Mutating a minibinder against a Helicobacter ferritin-like protein

The target is a ferritin-like domain-containing protein from Helicobacter: MNFFAALEKILFAEDPDQKIALFREFHEDFHYTKKYDFDHQSPIKISPLPSYHSFCQIIHPTRIRRPKDLSSTNTLAKVIHSIVHIEYSAIDLALDASYRFRNLSPQYYTDWLEVAQEEISHFLLLRSLLQDLGFDYGDFPVHQNLFDAQMATNHSLSHRMGLVHRALEANGLDANPFVAQKISQSSHAIAKKALSVLDIILRDEISHVHKGDKWWRAYKKEGEDFLSLLRDYRHFSPMSKILNKEARLQAGYTKEELLLIERDKPMEGSQY

The starting binder has 75 residues: SDSELDEILDFESDEGDFDDPEDKKKLKEMKKRYRKKYPKMDPDDLAYKLIQDAIRDDDFTEKTRKELAWLLILM

The site includes a largely basic stretch from target H60 to K68, a hydrophobic patch around target V79, A175, F178 and V179, and residues toward the C-terminus, from R234 onward. The binder meets it mainly with its third helix, fourth helix and tail. All structures and outcomes here are computed predictions, and real binding may differ.

Step 1. The binder changes from I to L at position 8 and K to L at position 49. I8 rests on target R63, while K49 hydrogen bonds to target M267 and S270 and lies against E268 and Y272. The result ranks about level with the start, which remains the current lead. L8 only grazes the target, and L49 keeps just the contact with target Y272. The lysine's hydrogen bonds look dispensable, though the two mutations could offset each other.

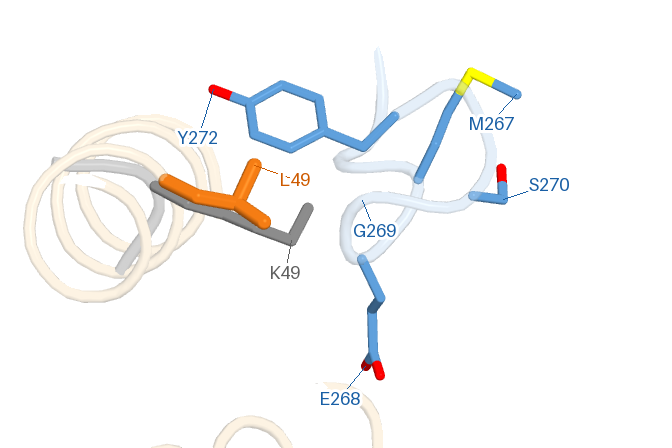
K to L at position 49 beside target M267 to S270 and Y272, with the old side chain gray, the new one orange and target residues blue. Throughout, dashed lines are the polar contacts of just the one model drawn; the text counts only contacts that most of the models share.

Step 2. Next come Y to E at position 48, K to N at 49 and L to S at 72. Y48 sits on target T62 and hydrogen bonds to H235 and S237, K49 holds the target's tail, and L72 has no lasting contact. This scores below the current lead. E48 retains only the bond to target S237, N49 touches target G269, and S72 finds no partner. Losing the aromatic ring is a plausible cost, but it is not tested alone.

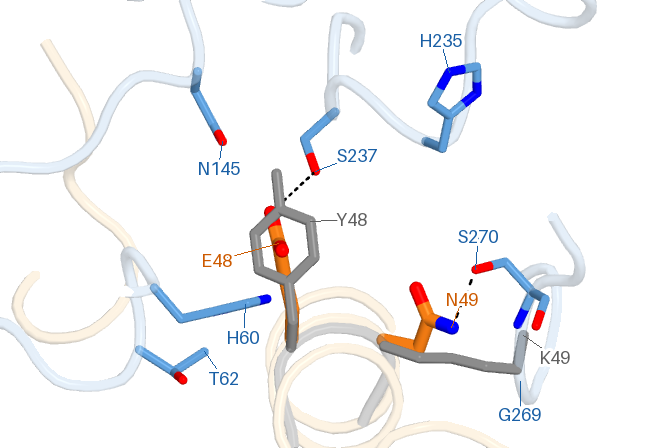
Y to E at position 48 and K to N at 49, with target residues including T62, H235, S237 and G269.

Step 3. The mutations are D to N at position 17 and D to I at 44. D17 brushes target K68, while D44 touches target H60, hydrogen bonds to T62 and forms a salt bridge with R63. The pair ranks far lower. N17 settles against target K68, I44 keeps only target H60, and binder D14 loses target R65 and K68. Removing two acids beside a basic stretch may hurt, as may a branched side chain at 44.

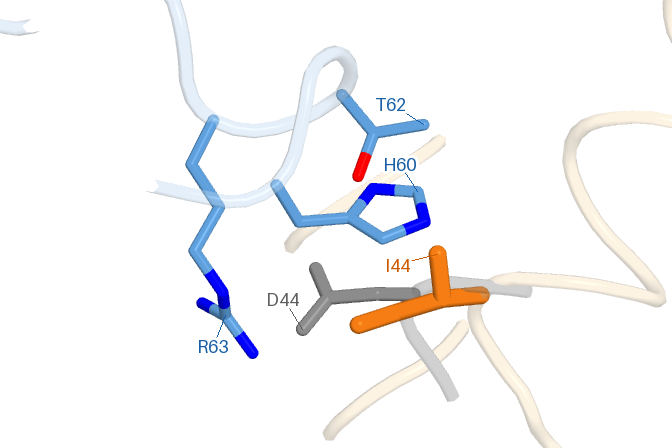
D to I at position 44, with target H60, T62 and R63.

Step 4. This step tries E to Q at position 4, G to Q at 16 and Y to H at 34. E4 skims target R63, G16 skims target R66 and K68, and Y34 leans on target E268. The ranking is essentially unchanged, so the current lead stays. Q4 gains target R63 and a hydrogen bond to the T62 backbone, Q16 remains peripheral, and H34 loses contact. Gains and losses may simply cancel.

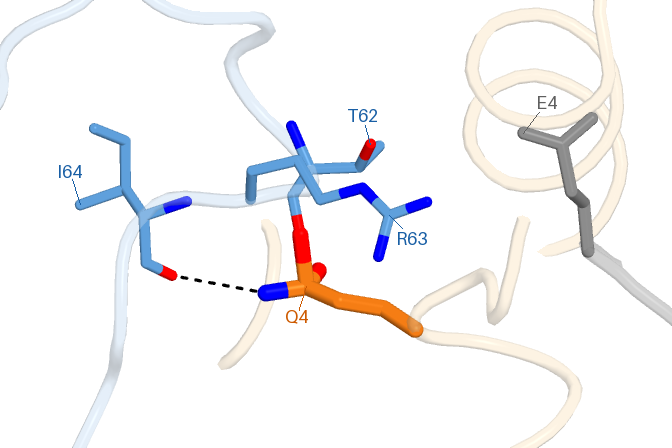
E to Q at position 4 near target T62, R63 and I64, with the old binder overlaid on the new pose.

Step 5. K to L at position 49 returns, now with I to G at 73. K49 bonds to the target's tail, and I73 contacts target R66 and A175. The design scores above the start and becomes the current lead. L49 has no stable contact and G73 hardly reaches target R66, but binder M75 now lies on target A175 and F178. Since L49 brought no gain in step 1, glycine may be the useful part, perhaps letting the binder's tail settle onto the hydrophobic patch.

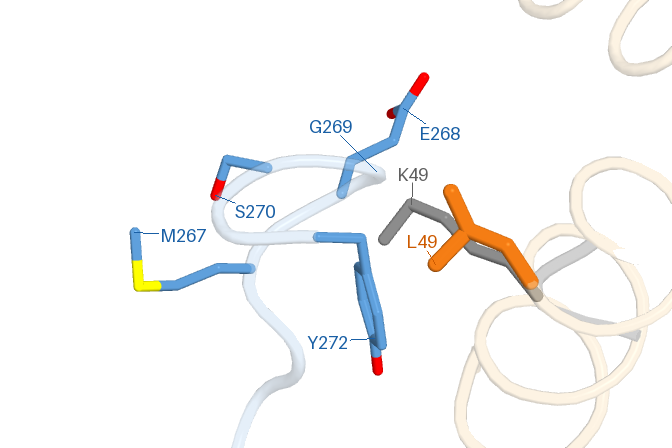
K to L at position 49, with target M267, E268, G269, S270 and Y272.

Step 6. Here the mutations are D to L at position 17 and K to E at 66. D17 is just within reach of target K68, and binder K66 lies against target F178 and I242. The variant ranks worse than the current lead. E66 keeps both contacts and L17 rests on target K68, but binder E15 loses its salt bridge to target R65. A disturbed acidic loop could be responsible, although the charge reversal cannot be excluded.

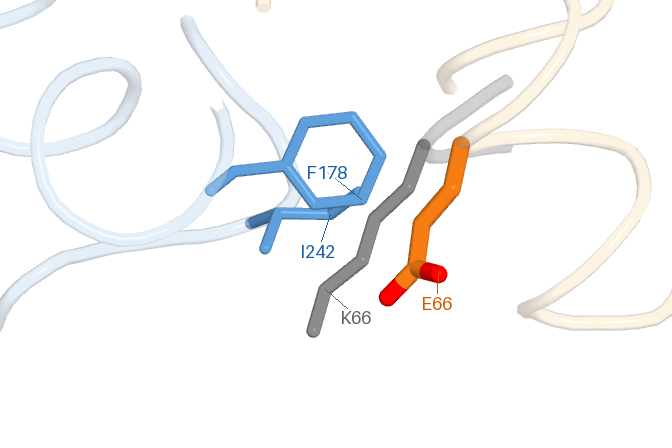
K to E at position 66, with target F178 and I242.

Step 7. Three mutations come together: D to H at position 44, E to L at 67 and M to I at 75. D44 pairs with target R63, E67 pairs with target K182, and M75 covers target A175, F178 and I242. The combination ranks lower. H44 hydrogen bonds to target T62 and R63, L67 makes no lasting contact, and I75 misses target I242. The lost salt bridges and the poorer reach of isoleucine are both candidate causes.

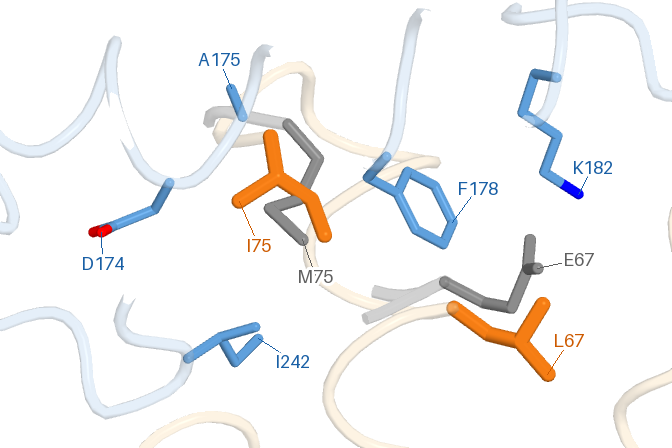
M to I at position 75 and E to L at 67, with target D174, A175, F178, K182 and I242.

Step 8. The binder goes from Y to N at position 38 and W to L at 70. Y38 touches and bonds to target G269. W70 hydrogen bonds to the target R66 backbone and contacts R66, V79, F178, V179 and K182. This version scores below the current lead. N38 preserves its hydrogen bond, whereas L70 loses target R66 and V79. Leucine is probably too small to span the site, and its side chain cannot donate a hydrogen bond.

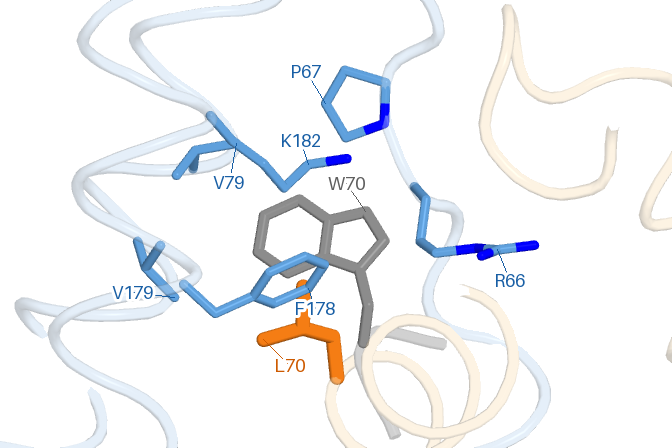
W to L at position 70, with target R66, P67, V79, F178, V179 and K182.

Step 9. The mutations are D to A at position 44, R to K at 56 and L to F at 72. D44 engages target H60, T62 and R63, R56 contacts target M239, K241, D264 and P266, and L72 now touches target T62. The design ranks better and takes over as the current lead. A44 keeps only target H60, and K56 retains the salt bridge to target D264 but sits near the like-charged R234. F72 covers target T62 and R65, and binder A69 gains a backbone hydrogen bond to target R66. Better packing by the ring may outweigh the losses, though no mutation is isolated. An acid at 44 is evidently not essential.

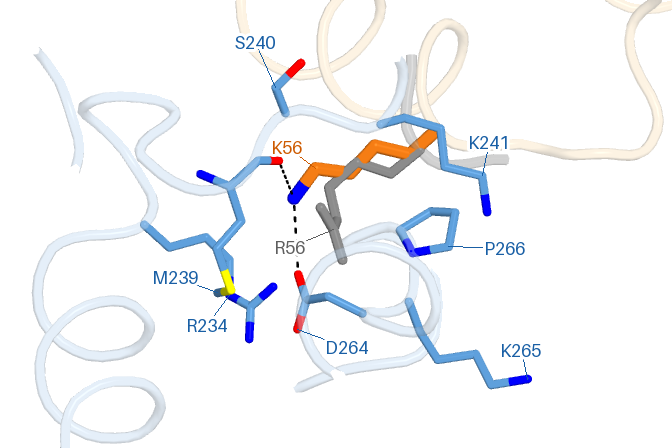
R to K at position 56, with target residues including R234, M239, K241, D264 and P266.

Step 10. Next are D to S at position 17 and Y to N at 48. D17 grazes target K68, while Y48 now covers target H60, P61 and T62 and hydrogen bonds to N145. They rank below the current lead. S17 stays marginal, and N48 touches only target T62. As in step 2, a smaller polar residue seems a poor substitute for the ring.

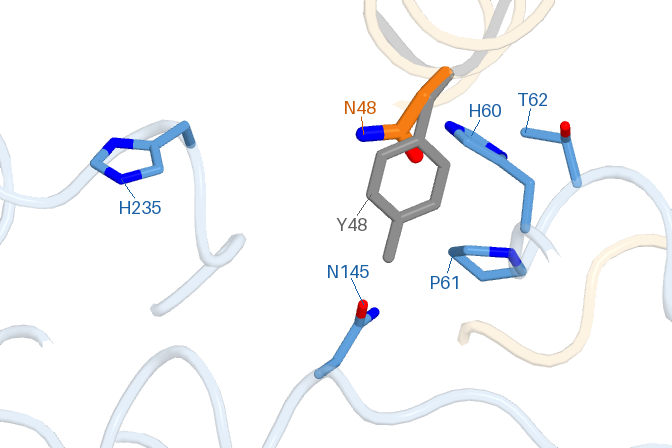
Y to N at position 48, with target H60, P61, T62, N145 and H235.

Step 11. This step makes R to K at position 33 and D to S at 53. R33 forms a salt bridge with target E268, and D53 rests on target P266 while bonding to the backbone of M267 and E268. The result ranks worse. Neither new residue holds a contact, and binder Y34 also leaves target E268, suggesting a looser grip on the target's tail.

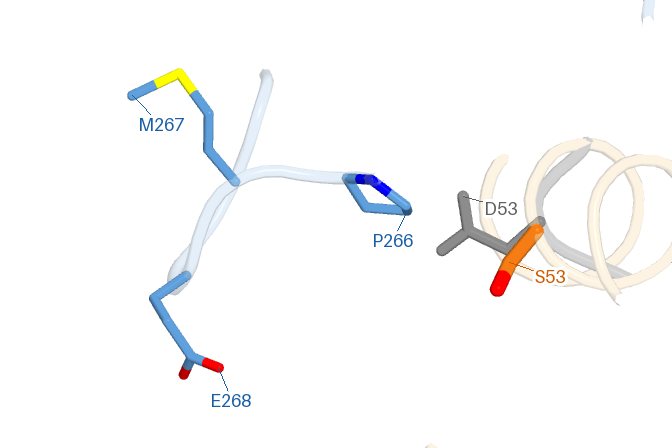
D to S at position 53, with target P266, M267 and E268.

Step 12. The mutations are R to H at position 33 and M to L at 75. R33 pairs with target E268, and M75 contacts target D174, A175, F178 and I242, with a backbone bond to R66. This scores higher and becomes the current lead. H33 scarcely touches target E268, L75 keeps all of methionine's contacts, and binder W70 gains a hydrogen bond to the target R66 backbone. Leucine may fit more snugly, but the contacts explain little. With the salt bridge at 33 expendable here, D53 looks like the larger loss in step 11.

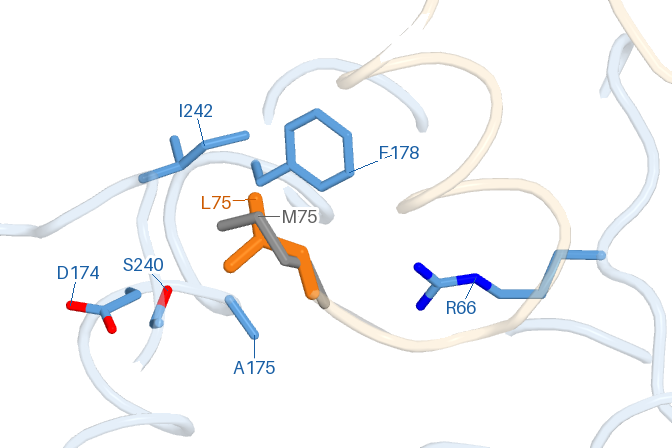
M to L at position 75, with target R66, D174, A175, F178, S240 and I242.

Step 13. The binder changes from I to V at position 51 and G to D at 73. I51 lightly touches target T62, and G73 lightly touches target R66. The variant ranks far lower. V51 loses contact, while D73 gains a salt bridge to target R66 and a hydrogen bond to H143. However, binder A69 and W70 lose their backbone bonds to target R66. A side chain at 73 may disrupt this arrangement, consistent with step 5, though V51 could contribute.

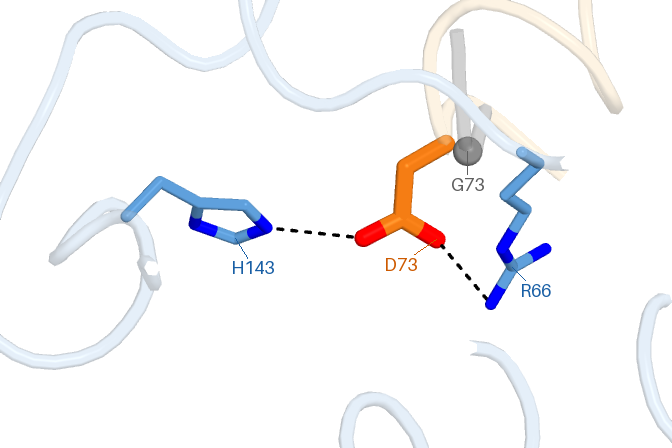
G to D at position 73, with target R66 and H143.

Step 14. The mutations are A to N at position 44 and W to E at 70. A44 touches target H60, while W70 spans the hydrophobic patch and bonds to the backbone of target R66 and P67. The design scores far below the current lead. N44 adds hydrogen bonds to target T62 and R63. E70 forms a salt bridge with target R66 but loses L70, V79, V179 and K182 on the target. New polar contacts apparently cannot replace the buried ring.

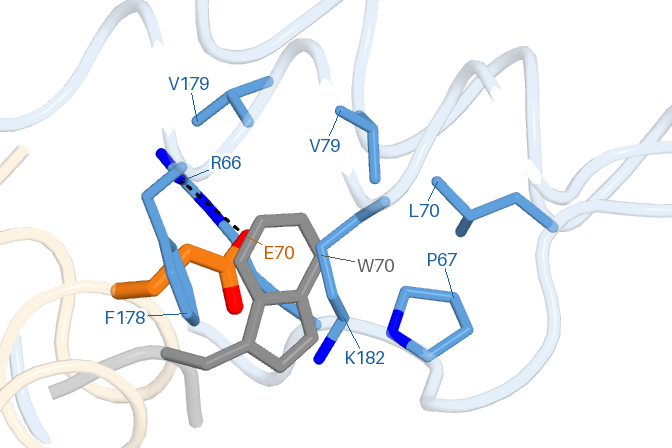
W to E at position 70, with target R66, P67, L70, V79, F178, V179 and K182.

The best design comes from step 12 and carries H33, A44, L49, K56, F72, G73 and L75. It ranks far better than the start, with a confidently predicted interface: SDSELDEILDFESDEGDFDDPEDKKKLKEMKKHYRKKYPKMDPADLAYLLIQDAIKDDDFTEKTRKELAWLFGLL

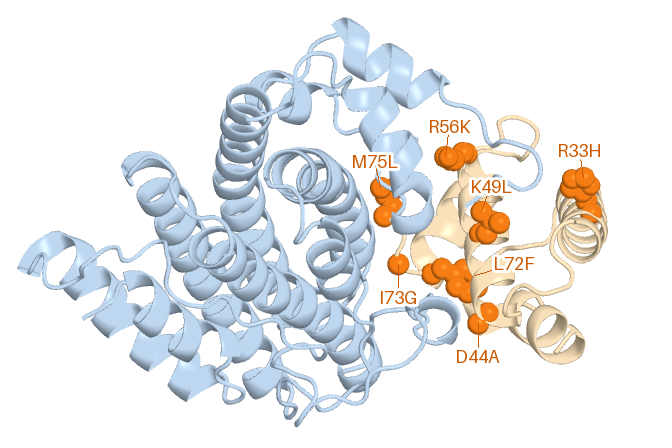
The final complex, with the target pale blue, the binder pale orange and side chains that differ from the start as orange spheres.

The predictions favor a binder that fills the hydrophobic patch while hydrogen bonding through its backbone to target R66. That means tryptophan at binder position 70 against target V79, F178 and V179, leucine at 75 against target A175, F178 and I242, and glycine at 73. Tyrosine at 48 and phenylalanine at 72 cover the area around target T62, alanine suffices at 44, and aspartate at 53 sits by target P266. Binder E4, E7, E15 and D17 complement target R63, R65 and K68.

The predictions disfavor shrinking the aromatics at 48 and 70, or adding salt bridges at the expense of packing and backbone bonds. Every variant replacing D17 also ranks lower. Because the mutations always come in groups, each single-position preference remains an inference.